Side-chain swaps in a minibinder against an SRPBCC family protein

The target is an SRPBCC family protein from Actinomycetota: MSEWTVSVTRDIAADSSAIYDLIADITRMGEWSPENTACAWKDGFDNPVVGAEWVGENVNGEFEWQTEGRITEAERGQVFAFDAKVGDFVFSKWRYEFEPIDGGTRVTEHTLDLRPEKVKAMGLKMSGIEDRDARNRETMEATLAALALAAER

The starting minibinder is: QLERMRDIVAELPALSAEDAAIVTGFLMRPFDHILEENGSFTPEEEEVLEALRRVRREVEERLRQ

This is the structural model for those sequences.
């Protein structure tokens, strides 16, 4: 609980609030993530406030699965965090941190994997991904790269 | 996709009740969406969903023990 499973960092030449606004609009997640291809707010939610929930669609080749998200921190331009869950079980936690630097923003993305070992073993059959940590590092770096391209325009 | 779900369902009895509940939750998630969008299931979807409901009932019984 005291350490993130995977963390990636990228310096982006844009204002922190601009980058925050891109990622906090979860309906645009498919523009950044190579795996999380679409997200839609659940009924009763339409903006990125703490407690807001969505359903996400995920793809890896022929594998498709859905997950749910719930915002846990939403401090514009500073922190954006959410739980990834199925029903009441939170299987991972995610956090974006934004640090102003000369010429832009240092963005760090973290994930914490909360799955029990036997559930992790079943994860390969459900997603086709044997090394979830390595895959997360790849997709997290790709997400930050896509955010940079959009924000630095 | 459905064939892969059938294979996973067959393995659920070997898991603890707690772990099986989690995996069953993942597998059942798409069916809520399908029903909402389409209003009904295909025969293949119904077969898989019925198997999942059976496992969920068995898991719930184990958790009460």
């Amino acid at each position: 609980m005291s350490e993130w499973t995977v963390s990636v960092t990228r310096d982006i030449a844009a204002d922190s609030s601009a980058i925050y606004d891109l990622i906090a609009d979860i309906t645009r997640m498919g523009e950044w993530s190579p795996e999380n291809t679409a997200c839609a707010w659940k009924d009763g939610f339409d903006n990125p406030v703490v407690g807001a929930e969505w359903v996400g669609e995920n793809v890896n080749g022929e594998f498709e699965w859905q997950t749910e998200g719930r915002i846990t921190e939403a401090e514009r331009g500073q922190v954006f965090a959410f739980d990834a869950k199925v029903g009441d079980f939170v299987f991972s936690k995610w956090r974006y941190e934004f640090e102003p630097i000369d010429g832009g923003t240092r963005v760090t993305e973290h994930t914490l994997d909360l799955r029990p070992e036997k559930v992790k073993a079943m994860g390969l059959k459900m997603s086709g991904i044997e090394d979830r940590d390595a895959r997360n590092r790849e997709t997290m770096e790709a997400t930050l790269a896509a955010l940079a391209l959009a924000a630095e325009r | 996709q459905l064939e892969r779900m059938r294979d996973i369902v067959a393995e659920l009895p070997a898991l603890s009740a707690e772990d099986a509940a989690i995996v069953t939750g993942f597998l059942m998630r798409p069916f809520d969406h399908i029903l909402e969008e389409n209003g009904s299931f295909t025969p293949e979807e119904e077969e898989v969903l019925e198997a999942l409901r059976r496992v969920r009932r068995e898991v719930e019984e184990r958790l009460r023990q």

All structures and binding outcomes here are computational predictions, and none has been measured.

The first candidate carries I22F, in the binder's second helix, where Ile22 lies against the target's Phe89, Pro116 and Val119. It comes out far behind the starting design in the prediction, so the start remains the reference, the design to beat. No reliable bound arrangement emerges, leaving no new contacts to inspect. A rigid phenyl ring is probably too bulky for the space isoleucine occupies.

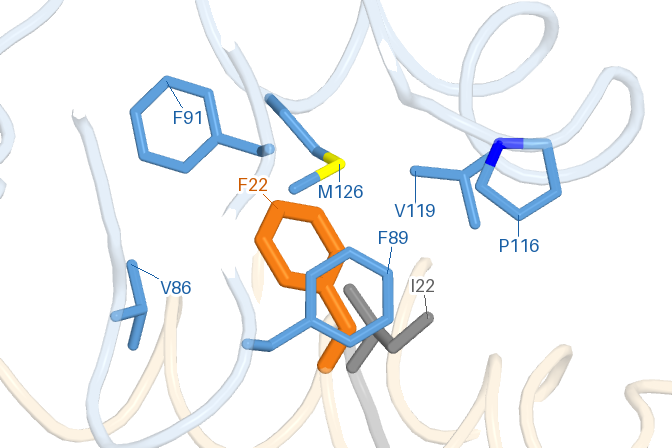
I22F near target Phe89, Pro116 and Val119, with the old side chain gray, the new one orange and target residues blue. Each close-up shows one of several predicted models, with close polar atoms joined by dashes; the text counts only contacts that most of the models share.

Further along that helix, E37V replaces a glutamate that has no lasting contact with the target. The prediction is essentially level, and the swap is not kept. Val37 does not engage the target either, which likely explains why losing the charge matters so little.

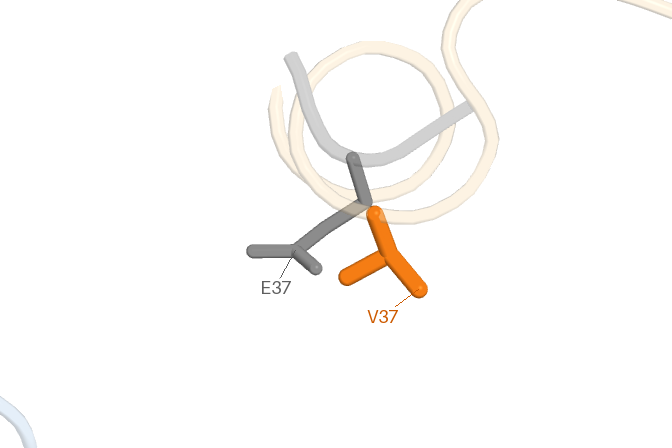
E37V, with no target residue near enough to draw.

E11W changes the first helix, where binder Glu11 rests against target Met122 and Lys125 and forms a salt bridge with the lysine. This candidate falls far behind in the prediction and cannot be placed on the target with confidence. Tryptophan offers plenty of nonpolar surface but cannot pair charges with the lysine, so the lost bridge, the added bulk or both may be responsible.

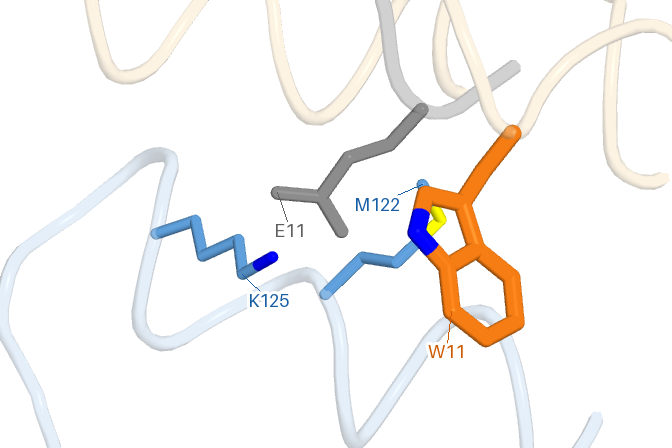
E11W beside target Met122 and Lys125.

F26Y adds a hydroxyl to binder Phe26, a second-helix residue nestled among target Val86, Phe91 and Met126. The prediction puts it far behind the reference. There is no dependable model of the complex, but those neighbours are all nonpolar, and a hydroxyl pushed among them would plausibly shed its water without finding a hydrogen-bond partner.

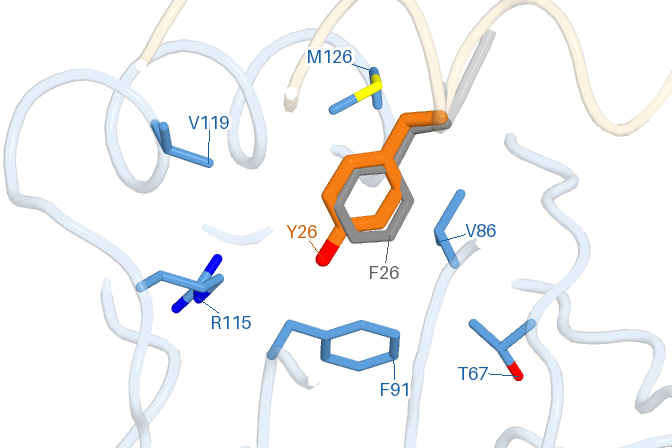
F26Y among target residues including Val86, Phe91 and Met126.

The next candidate combines Q1Y and H33S. Binder Gln1, at the amino terminus, only grazes target Glu62 and Glu64, while His33 in the second helix leans on target Gln66. Together the swaps come out behind in the prediction. Tyr1 finds no stable partner, although the binder's Ser33 and Arg29 both gain hydrogen bonds to Gln66. New hydrogen bonds evidently do not guarantee improvement, and this pair alone cannot tell us which swap is costly.

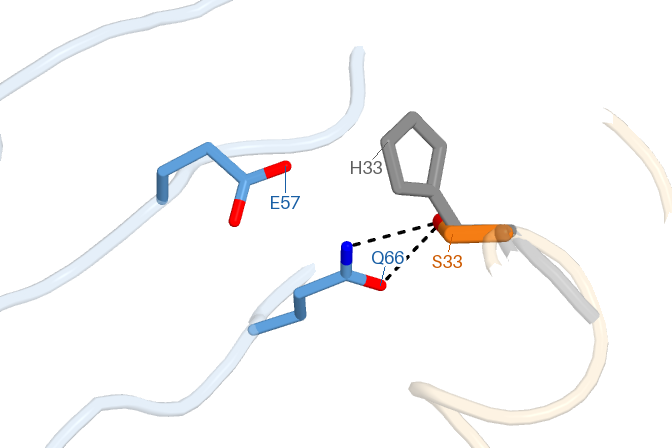
H33S with target Glu57 and Gln66.

Q1R and F26L also arrive together, replacing that lightly engaged terminal glutamine and the ring that sits against target Val86, Phe91 and Met126. The result lands far behind in the prediction, with no trustworthy placement of the binder. Leucine keeps the hydrophobic character but may fill the site less well than a broad, flat ring. The new arginine could share the blame.

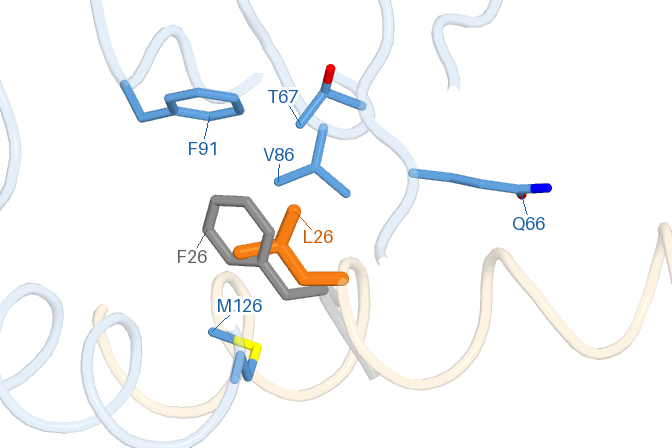
F26L near target Val86, Phe91 and Met126.

I22M puts a flexible, unbranched side chain where binder Ile22 meets target Phe89, Pro116 and Val119. In the prediction it comes out behind. Met22 keeps those partners and reaches target Arg115, while binder Asp19 picks up Pro116 and binder Ala21 picks up Phe89. Elsewhere, binder Glu11 loses its packing against target Lys125, as does binder Leu27 against target Met126. The longer side chain may shift how the binder sits; taken with the phenylalanine result, this suggests a site suited to isoleucine's compact shape.

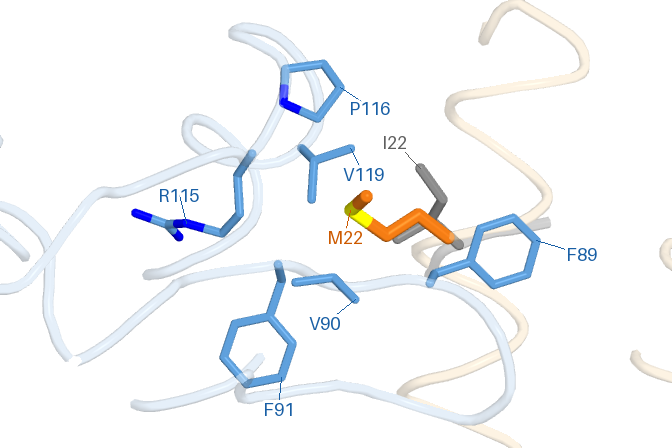
I22M with target Phe89, Arg115, Pro116 and Val119.

R4G removes a first-helix side chain that forms a salt bridge with target Glu62 and lies against target Phe63. The candidate trails the reference in the prediction. Gly4 maintains neither interaction, which is the simplest explanation, and glycine's flexibility may also loosen the start of the helix.

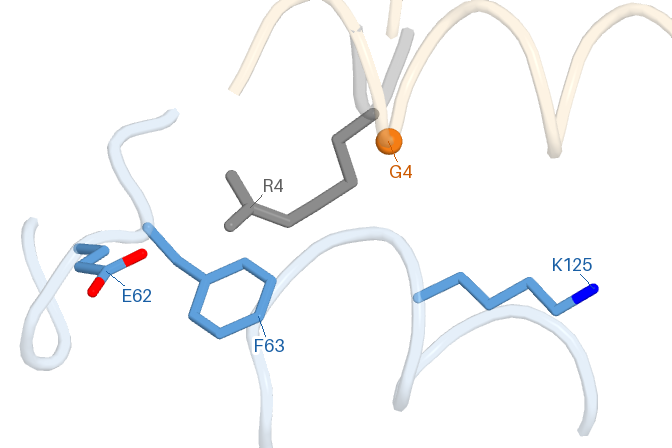
R4G near target Glu62, Phe63 and Lys125.

I8A and D19T alter the first and second helices at once. Binder Ile8 contacts target Met122, Lys125 and Met126, and binder Asp19 touches target Val119. This pair ends up far behind in the prediction, without a convincing bound structure. Alanine would give up much of the nonpolar contact with the methionines, and threonine's branched side chain is a modest fit for a helix, but the effects cannot be separated.

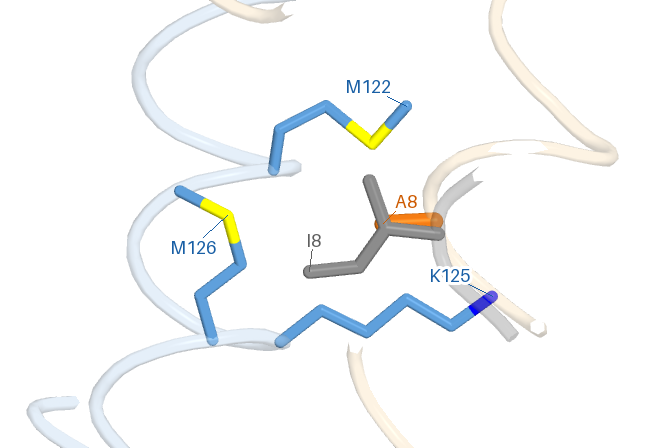
I8A facing target Met122, Lys125 and Met126.

Next come R29L and R53K. In the second helix, binder Arg29 lies across target Val55, Gln66 and Glu68, making a salt bridge with the glutamate; Arg53, in the binder's third helix, has no persistent target contact. The candidate comes out ahead in the prediction and becomes the reference, carrying both swaps forward. Leu29 settles against target Gln66, Thr67 and Glu68, while Lys53 stays out of the interface. Even polar strand residues offer carbon atoms to pack against, and leucine may cover them well enough to offset the lost bridge, though this pair does not isolate its contribution.

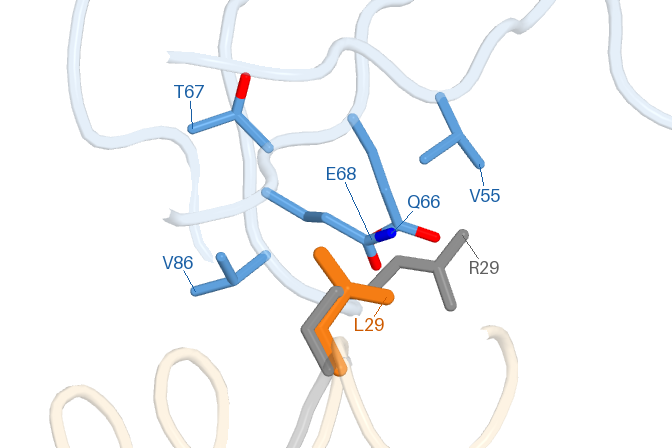
R29L over target Val55, Gln66, Thr67 and Glu68.

On this background, D19M replaces the binder aspartate that touches target Val119. The prediction drops it far behind, and no reliable complex is obtained. Methionine might seem a natural partner for valine, so the old contact does not explain the result. Aspartate may help stabilize the beginning of the second helix, or its charge may suit nearby target Lys118.

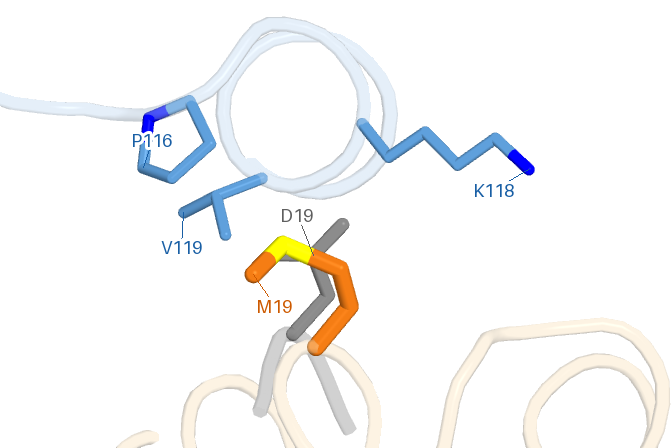
D19M beside target Pro116, Lys118 and Val119.

R4P is paired with L29F. In the current reference, binder Arg4 rests on target Phe63, and Leu29 covers target Gln66, Thr67 and Glu68. The combination comes out far behind in the prediction. Phe29 retains leucine's partners and adds target Val55, whereas Pro4 only brushes target Phe63 and Lys125. Proline is the likelier culprit, since it removes the arginine's packing and can disturb a helix, but a cost from the larger ring cannot be excluded.

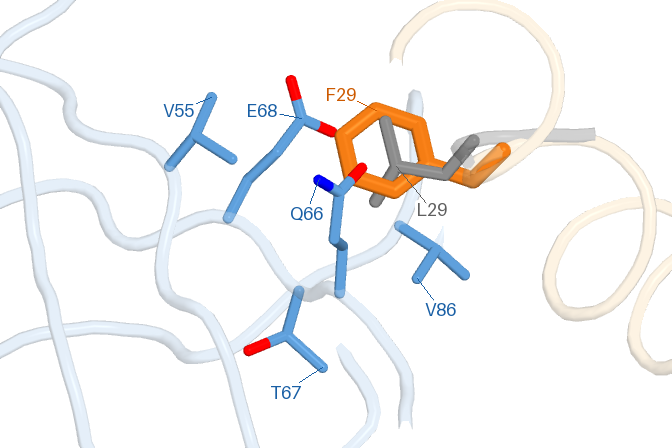
L29F with target Val55, Gln66, Thr67 and Glu68.

A51L enlarges a third-helix alanine that makes no sustained contact with the target. It moves ahead in the prediction and joins the reference. Leu51 also stays clear of the target, and binder Leu27 loses its contact with target Met126, so the interface contacts do not account for the gain. Better packing within the binder is one possibility.

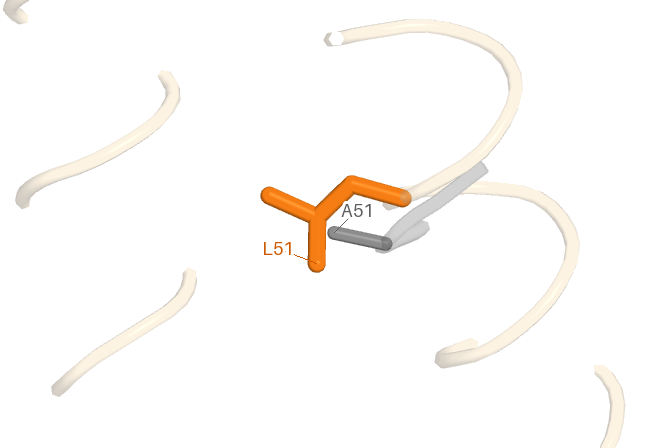
A51L, with no target residue close enough to show.

P30H replaces a proline within the binder's second helix that only skims target Gln66. The prediction places this candidate ahead, making it the new reference. His30 lies against target Glu64 and Gln66 and hydrogen-bonds to the latter. Meanwhile, binder Arg4 exchanges a salt bridge with target Glu62, present in the preceding reference, for a hydrogen bond to that residue's backbone. Histidine probably helps by supplying both surface and a polar partner for the strand, and removing proline restores a backbone NH that could steady the helix.

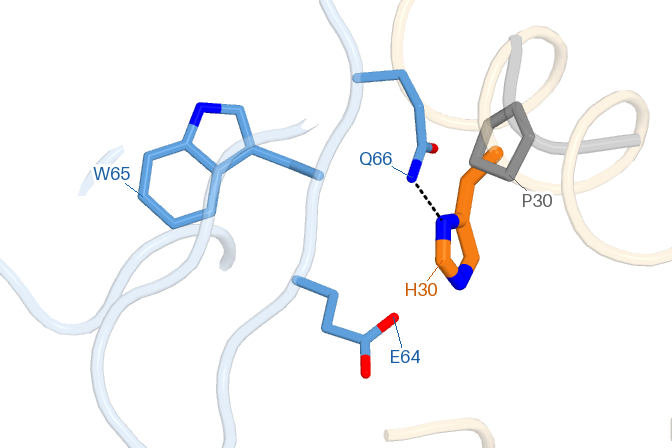
P30H alongside target Glu64, Trp65 and Gln66.

L29R returns the original arginine to the spot where binder Leu29 meets target Gln66, Thr67 and Glu68. The reversal falls behind in the prediction. Arg29 contacts target Val55 and Gln66, but gives up the packing against Thr67 and Glu68 without recovering its salt bridge. Because binder Lys53 stays in place, this comparison isolates a preference for leucine in the present background, probably for its closer fit to the strand.

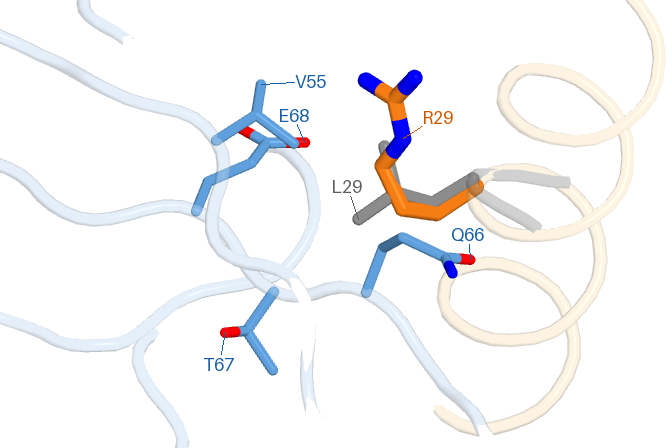
L29R near target Val55, Gln66, Thr67 and Glu68.

Q1Y now appears alone, in a reference where binder Gln1 hydrogen-bonds to the backbone of target Glu64. It comes out far behind in the prediction. Tyr1 holds no lasting contact, and binder Arg4 switches from its backbone hydrogen bond with target Glu62 back to a salt bridge. The glutamine amide seems to help fasten the binder's tip to the target backbone. That would fit the smaller setback when tyrosine accompanied H33S, since Gln1 then had little contact to lose.

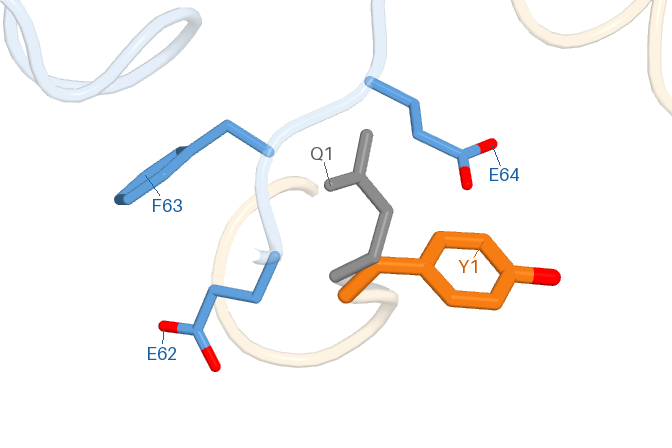
Q1Y by target Glu62, Phe63 and Glu64.

H33N changes a second-helix histidine that now hydrogen-bonds to target Glu57 as well as resting on target Gln66. The prediction shows little difference, and the reference keeps histidine. Asn33 preserves the Gln66 contact but loses the hydrogen bond, and binder Glu37 comes near the similarly charged Glu57. Neither change appears to weigh heavily at this end of the interface.

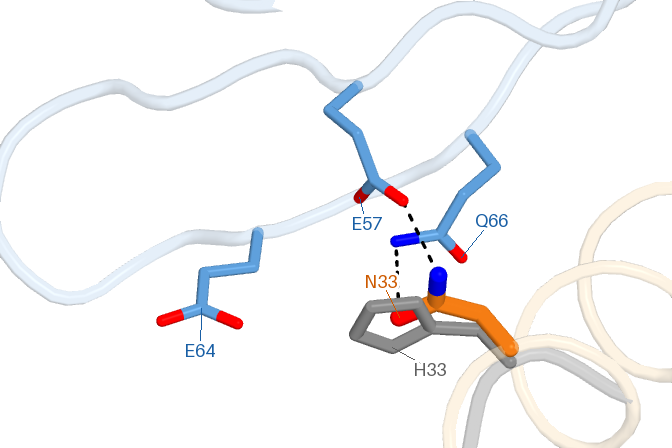
H33N with target Glu57, Glu64 and Gln66.

The best design overall carries R29L, P30H, A51L and R53K. It comes out far ahead of the start in the prediction, with a confidently modelled interface.

Its sequence is: QLERMRDIVAELPALSAEDAAIVTGFLMLHFDHILEENGSFTPEEEEVLELLKRVRREVEERLRQ

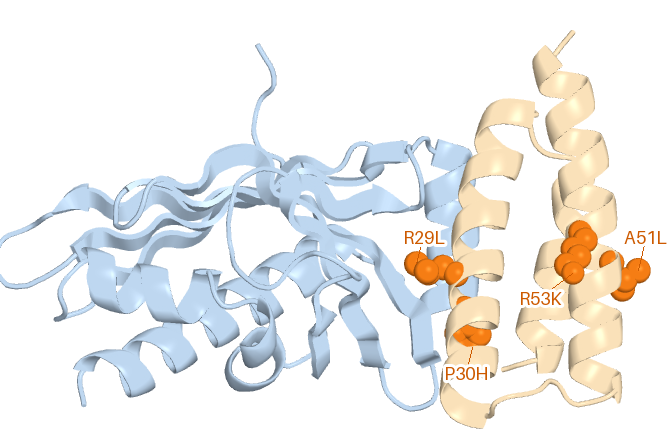
The whole final complex, with the target pale blue, the binder pale orange and side chains that differ from the start as orange spheres.

For this target, the predictions favor a closely fitted hydrophobic centre. The binder presents Ile22 to target Phe89, Pro116 and Val119, and Phe26 to target Val86, Phe91 and Met126. Binder Ile8 and Val23 extend that surface along the target helix around Met122, although neither is tested alone. At the margin, the favored binder residues are acidic: Glu11 paired with target Lys125, and Asp19 beside target Pro116 and Val119.

Along the target stretch from Glu62 to Glu68, the predictions favor compact packing combined with well-placed hydrogen bonds. In the binder, that means leucine at 29, histidine at 30, and Gln1 and Arg4 reaching the target backbone. Position 33 tolerates asparagine and 37 tolerates valine, while leucine at 51 helps without an evident contact. The swaps to avoid are larger or longer side chains at 22, a hydroxyl on the ring at 26, large hydrophobic replacements for the acids at 11 and 19, and changes that strip positions 1 and 4 of their polar contacts.